# Designing a minibinder against a DUF370 protein

How does a small protein hold on to a surface where greasy side chains lie among charges and exposed backbone? Covering the greasy parts is favorable, but any polar group buried along the way needs a partner to replace its water. A 72-residue minibinder faces this problem on the strands and loops of a DUF370 domain-containing protein from a Thermotogota bacterium.

Target sequence: MDNLIRLTSGCFLVSDRIKAIFDVGSGIVKPLKKAAQESNLVIDLSFGKKTKSVVLMDSGHVILLPIPKSRIMKKMQGGMENER

Starting binder: MRVVKPFRALGQSVELEVEVGSEDPEEVARALRRAEERDFKGKPEKLRQQFRAFLSLFSKDEKVLYLKALAQ

Folding the sequences together gives this model.
């Protein structure tokens, strides 16, 4: 039906545009964030909570999220269901 | 269609109010742009830029899906 996934209340991403998902502790996160910041491609959707995951979009944007990778992966695997 | 929902970024929250009379992608895009201009008034420019960058992740058709999902 659609390829939107709901990450948190009011936060949606198009699942087909997600290139990669990392836990915040992954070694690639620091250099990835640095590169994205230099190009103004960081979107911080953690809204004051600790960042738990980092999502790379096919556009080059890097999304900071307060939910863990495992939760995002679970939503992507269930993919077609709407959430409240 | 009328949506009143929060957008949260940079540790802040903005209540988005989006009203559009159709699901036409052009009208939805204009309504989102109007909300950006109105609802971020008085907010730091970085927050408005975050919303703009977030919306850039969606095609015009996908913005319709986004707005409909917010309305639920």
């Amino acid at each position: 039906m659609d390829n939107l996934i709901r990450l948190t209340s009011g936060c949606f991403l198009v699942s087909d545009r997600i290139k990669a998902i990392f836990d915040v502790g992954s070694g690639i996160v620091k250099p990835l964030k640095k590169a994205a910041q230099e190009s103004n491609l960081v979107i911080d959707l953690s809204f004051g909570k600790k960042t738990k995951s980092v999502v790379l979009m096919d556009s080059g944007h890097v999304i900071l999220l307060p939910i863990p990778k495992s939760r995002i992966m679970k939503k992507m695997q269930g993919g077609m269901e709407n959430e409240r | 269609m009328r949506v009143v929902k929060p957008f949260r970024a940079l540790g802040q929250s903005v209540e988005l109010e989006v009203e559009v009379g159709s699901e036409d992608p052009e009208e939805v895009a204009r309504a989102l742009r109007r909300a950006e201009e109105r609802d971020f008034k008085g907010k730091p420019e970085k927050l408005r830029q975050q919303f703009r960058a977030f919306l850039s992740l969606f095609s015009k058709d996908e913005k319709v899906l986004y707005l409909k999902a917010l309305a639920q």

Every binding verdict here is computed from predicted structures, and nothing is measured. Mutations are always in the binder, and each trial modifies the running best, initially the starting design.

## Trial 1: A9D+L57M

Q: Binder A9, in the first strand, grazes target D44 and L45, while L57, in the second helix, rests against target I43, M57 and H61. Does A9D+L57M improve binding over the running best?

A: No, predicted binding declines sharply, and no reliable pose emerges. Aspartate may be repelled by target D44, or flexible methionine may fill leucine's place poorly. The pair cannot tell us which.

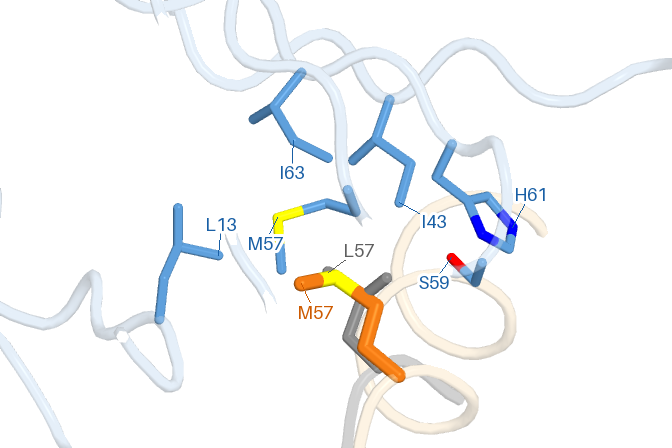
L57M overlaid on the earlier pose near target I43, M57 and H61, with the old side chain gray, the new one orange and target residues blue. Throughout, dashed lines are the polar contacts of just the one model drawn; the discussion ignores those that don't recur across predictions.

## Trial 2: G11F+F58W

Q: Two binder loops are involved: G11 brushes target F47 and G48, and F58 lies against target L4 and V14. Is G11F+F58W an improvement?

A: No, it is a large predicted step backward, with no trustworthy placement on the target. Both mutations add bulk, so crowding is plausible, and losing glycine may also strain its loop.

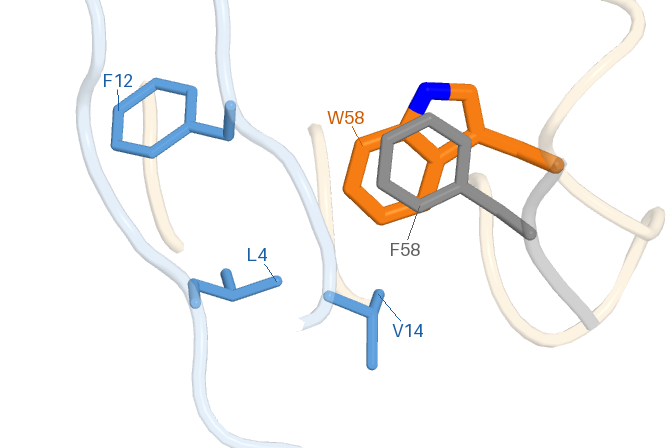
F58W with target L4, F12 and V14.

## Trial 3: F58L+E62I

Q: Binder F58 covers target L4 and V14. Nearby in the third helix, E62 touches target V14 and forms a salt bridge with target R17. Would F58L+E62I hurt binding?

A: Yes, it is predicted to hurt badly, leaving the pose uncertain. Leucine may cover the greasy patch less fully than a ring, though the simultaneous change at 62 prevents assigning blame.

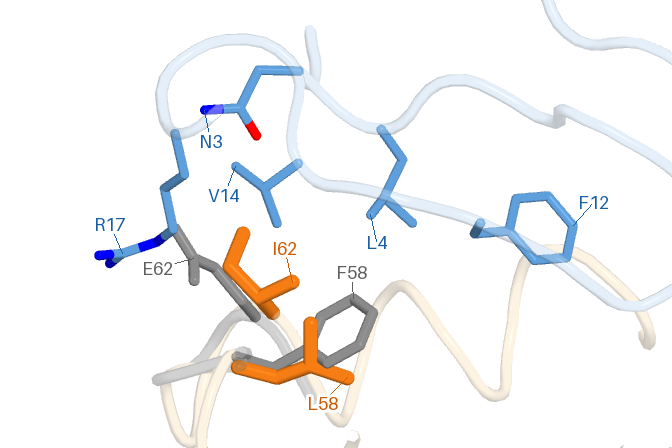
F58L+E62I overlaid on the earlier pose near target L4, V14 and R17.

## Trial 4: F54Y

Q: Binder F54, in the second helix, leans on target L45. Does F54Y bind better than the running best?

A: Yes, predicted binding improves, and F54Y is carried forward. Tyrosine keeps the L45 contact and hydrogen-bonds to the backbone of target F12. The likely advantage is that its added hydroxyl finds a polar partner while the ring goes on covering greasy surface.

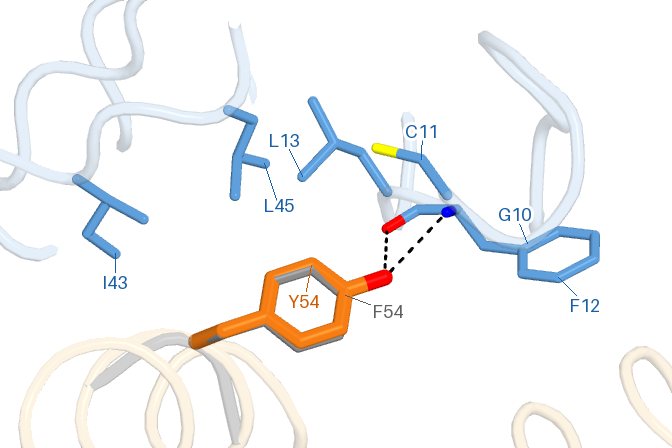
F54Y with target F12, L13, I43 and L45.

## Trial 5: F7L

Q: Binder F7, in the first strand, also sits against target L45. Is F7L an advance on the running best?

A: No, the prediction is a major setback. Leucine contacts target G10 instead, and binder A9 picks up target C11. Meanwhile binder R8 loses target F47, and binder L10 loses both its packing and its backbone hydrogen bond with target D44. The ring apparently keeps this whole stretch in position.

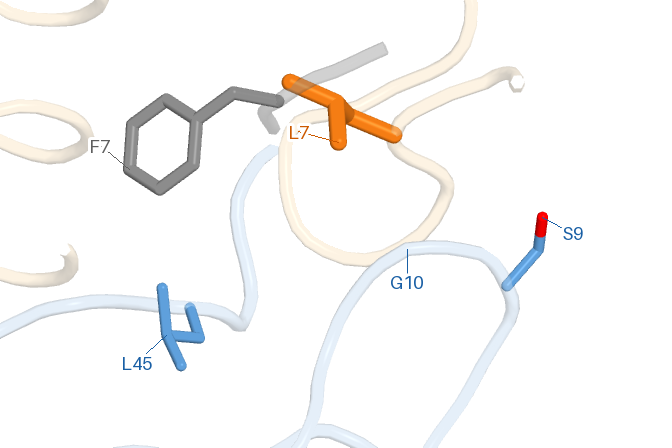
F7L with target S9, G10 and L45.

## Trial 6: R30A

Q: Binder R30, in the first helix, has no lasting contact with the target. Would R30A weaken the binder's hold?

A: No, the prediction shows no real effect. Alanine makes no steady contact either and suits a helix, which probably explains the tolerance. The mutation is not kept.

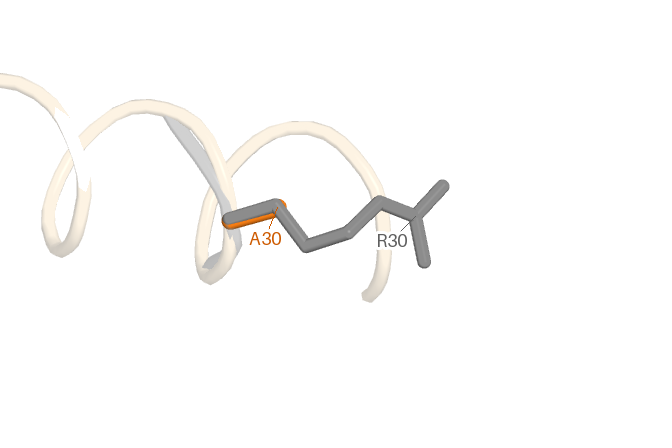
R30A, with no target residue close enough to draw.

## Trial 7: Q12L+D61E

Q: Binder Q12, in the second strand, just reaches target F47, and D61, in the third helix, has no steady partner on the target. Does Q12L+D61E improve binding?

A: No, predicted binding is on a par, and neither mutation is kept. Neither new side chain settles against the target. A greasy residue presumably earns little unless it actually reaches a greasy partner.

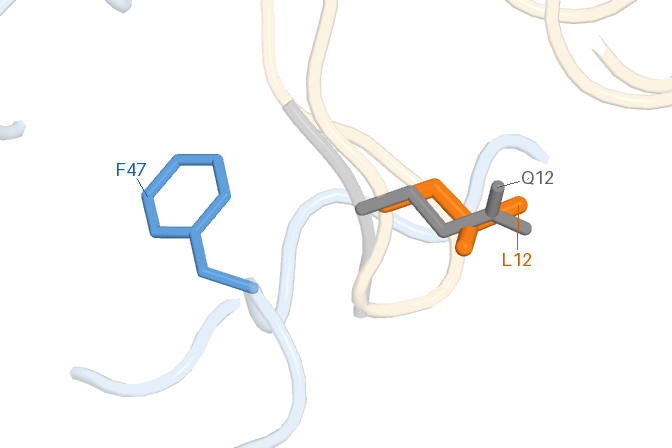
Q12L with target F47.

## Trial 8: L10I

Q: Binder L10, in a loop, packs against target D44, and their backbones share a hydrogen bond. Is L10I an improvement?

A: No, it is predicted to be about level, so leucine stays. Isoleucine preserves both interactions. A side chain of the same size probably leaves the backbone where it can still bond.

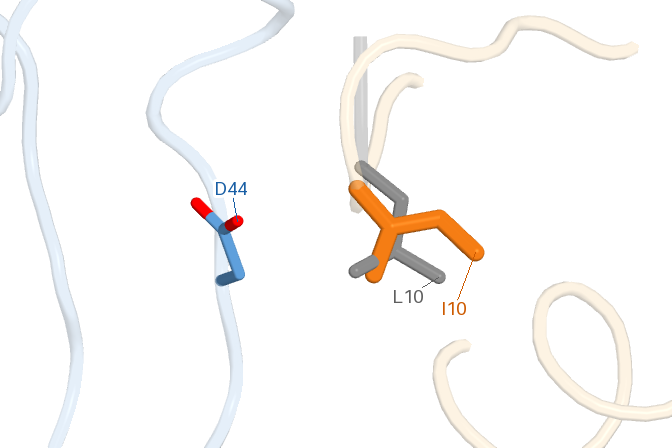
L10I with target D44.

## Trial 9: D39N+E62A

Q: Binder D39, in the first helix, makes no steady target contact. In the running best, E62 pairs with target R17 and touches target V14, but also presses against negatively charged target D2. Would D39N+E62A hurt?

A: No, it is predicted to help, and both mutations join F54Y in the running best. Binder N39 remains out of contact, A62 rests against target D2, and L65 gains target L4. Relief of charge repulsion may outweigh the lost salt bridge, although neither mutation is tested alone.

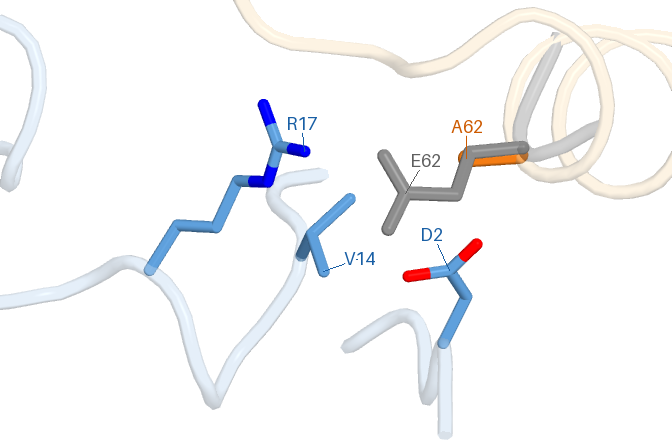
E62A with target D2, V14 and R17.

## Trial 10: D61E

Q: Binder D61 now lightly touches target D2. Does D61E bind better than the running best?

A: No, predicted binding falls steeply, with no dependable pose. The longer side chain might carry its negative charge closer to target D2. The same mutation appears harmless alongside Q12L in trial 7, before D39N+E62A, so its cost seems to depend on the surrounding sequence.

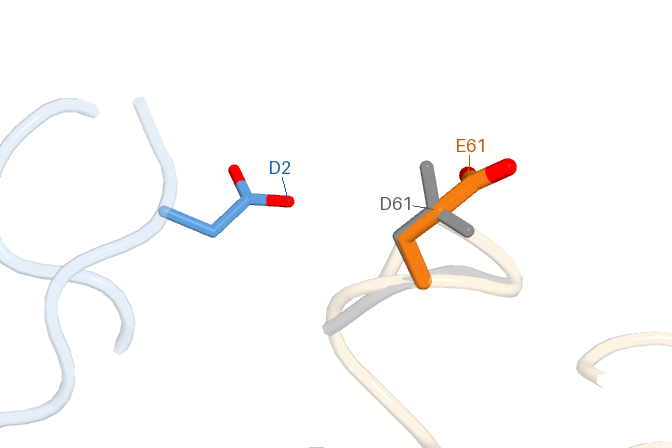
D61E overlaid on the earlier pose near target D2.

## Trial 11: F58M+S59T

Q: Binder F58 covers target L4 and V14, and its loop neighbor S59 hydrogen-bonds to target D2. Is F58M+S59T a step forward?

A: No, it is predicted to be a long step back. Threonine retains the hydrogen bond, but binder M58 has no lasting target contact. That points toward the lost ring as the cause, without clearing threonine.

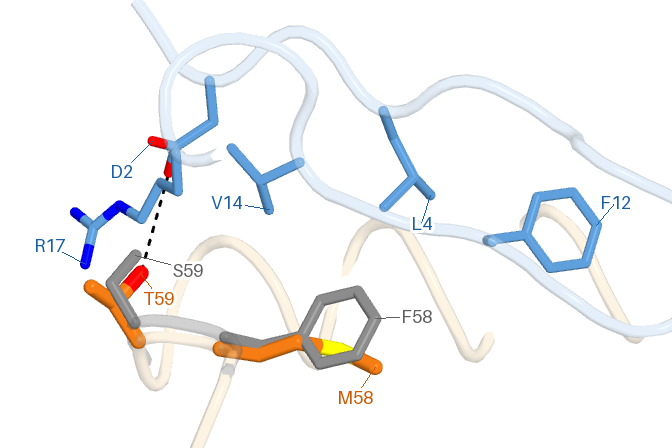
F58M+S59T with target D2, L4 and V14.

## Trial 12: R8W+L10F

Q: Binder R8, in the first strand, lies against target F47, while L10 holds target D44 through packing and a backbone hydrogen bond. Would R8W+L10F harm binding?

A: Yes, severely, according to the prediction. Both new rings touch the same partners, but the backbone bond disappears and binder S13 loses its contact with target F47. The added bulk probably shifts the loop out of alignment.

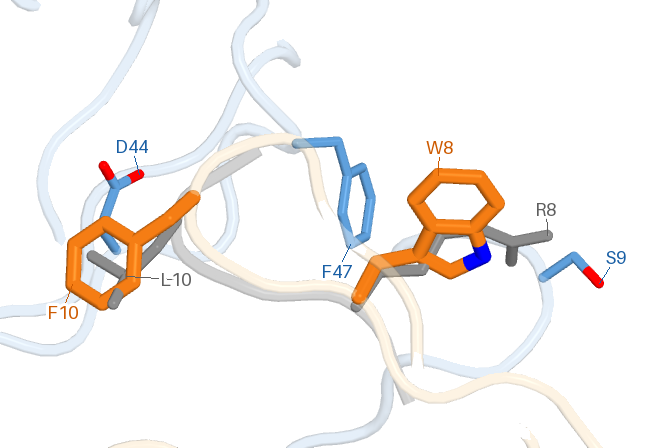
R8W+L10F with target S9, D44 and F47.

## Trial 13: F58A+Y66I

Q: Binder F58 meets target L4 and V14, and Y66, in the third helix, meets target F12. Does F58A+Y66I improve on the running best?

A: No, predicted binding declines greatly, and the binder finds no convincing position. Removing both rings likely leaves much of this hydrophobic surface uncovered, though their separate contributions are unknown.

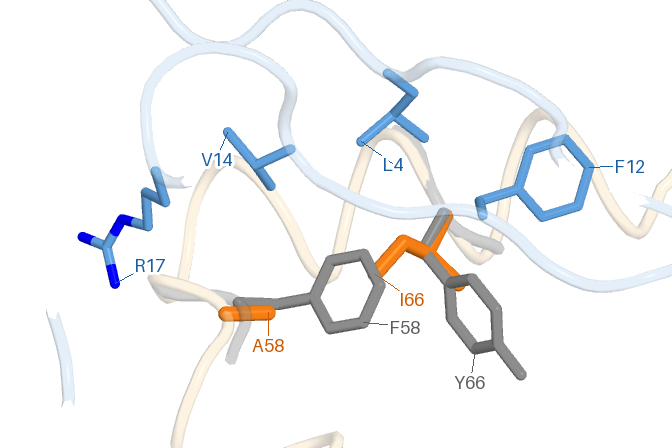
F58A+Y66I overlaid on the earlier pose near target L4, F12 and V14.

## Trial 14: L57G+D61L

Q: Binder L57 nestles against target I43, M57 and H61, while binder D61 skims target D2. Is L57G+D61L an improvement?

A: No, it is a large predicted loss, and the pose is unresolved. Glycine removes the packing side chain and tends to loosen helices. Leucine at 61 may add its own cost by placing grease beside a charge.

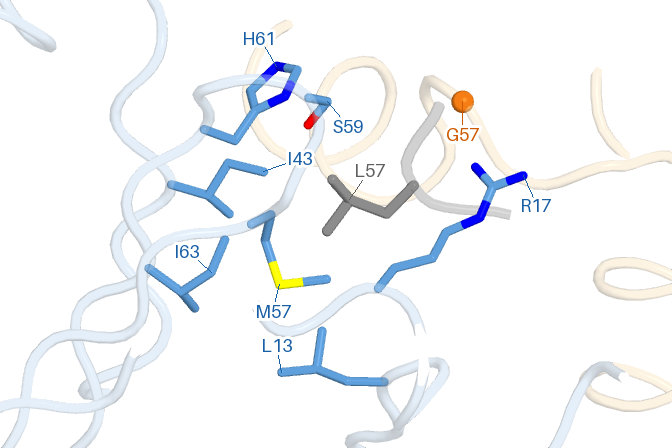
L57G overlaid on the earlier pose near target I43, M57 and H61.

## Trial 15: R8N+G11V

Q: Binder R8 rests on target F47, and G11 only glances off target F47 and G48. Would R8N+G11V hurt?

A: Yes, it is predicted to hurt, though not drastically. Binder N8 still touches target F47, V11 packs against target G48, and L10 gains backbone hydrogen bonds to both. These contacts do not explain the decline. Strain from replacing a loop glycine is one possibility.

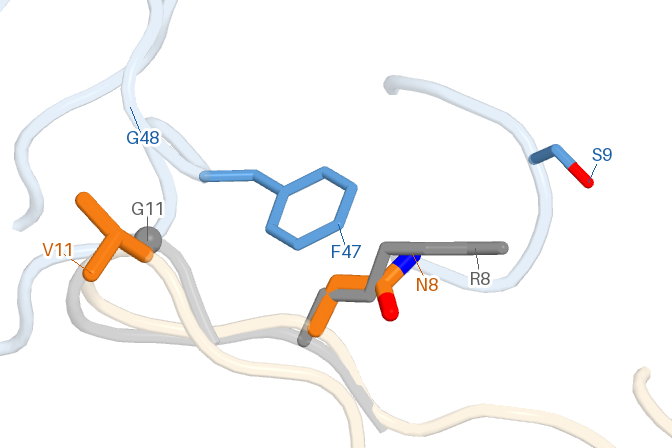
R8N+G11V with target S9, F47 and G48.

## Trial 16: A53S+L70Y

Q: Binder A53, in the second helix, sits against target I43, and L70, in the third, against target F12. Does A53S+L70Y strengthen binding?

A: No, predicted binding drops heavily, with no credible pose. Serine may bury an unpartnered hydroxyl against isoleucine, or tyrosine may be too large for leucine's space.

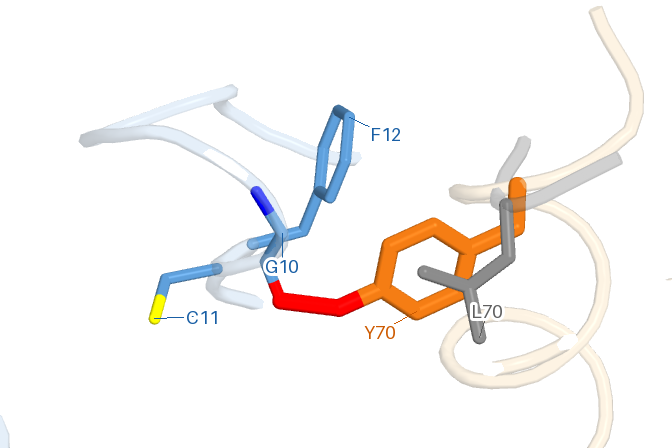
L70Y with target G10, C11 and F12.

## Trial 17: A9I

Q: Binder A9 makes only faint contact with target D44 and L45. Is A9I better than the running best?

A: No, it is predicted to be far worse. Isoleucine packs against target L45, and binder Y54 adds packing on target F12, so the contacts alone do not account for the loss. Perhaps the branched side chain strains the fit in a spot suited to something small.

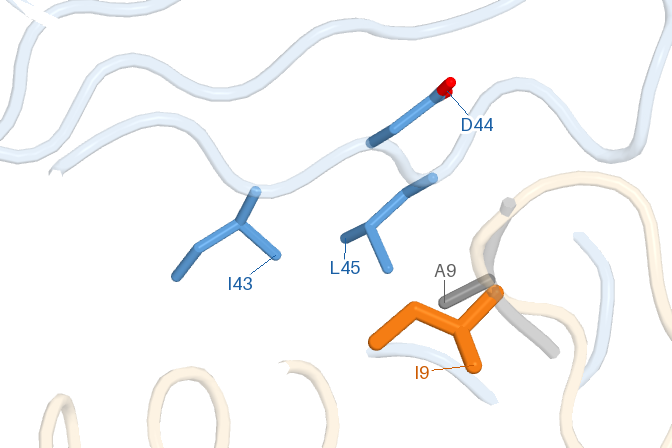
A9I with target I43, D44 and L45.

## The overall best design

The design from trial 9, carrying D39N+F54Y+E62A, is the overall best. It has a confidently modelled interface and is predicted to bind far better than the start.

Final binder: MRVVKPFRALGQSVELEVEVGSEDPEEVARALRRAEERNFKGKPEKLRQQFRAYLSLFSKDAKVLYLKALAQ

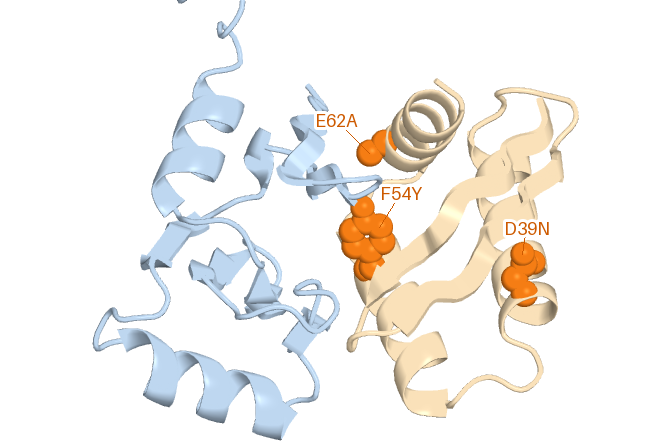
The final complex, with the target pale blue, the binder pale orange and side chains that differ from the start as orange spheres.

## What this target wants from a binder

The predictions favor well-fitted hydrophobic side chains: binder A53 against target I43, L57 against target I43, M57 and H61, F58 over target L4 and V14, and Y66, A69 and L70 around target F12. Every variant replacing binder L57 or F58 fares far worse, although each includes a second mutation. Phenylalanine is also favored over leucine at binder position 7, apparently to position the strand that brings R8 to target F47.

The favored polar contacts mostly reach the target's backbone. Binder Y54 bonds to target F12 while covering target L45, and binder Q50 bonds to target V42 and D44. Leucine or isoleucine at binder position 10 preserves a backbone bond to target D44. Near target D2, the favored arrangement is a hydrogen-bonding S59 and a small, neutral residue at 62, the latter tested together with D39N.

The predictions argue against extra bulk across binder positions 8 to 11, against shrinking the hydrophobic anchors, and against extending negative charge toward target D2. Added contacts alone do not ensure better predicted binding.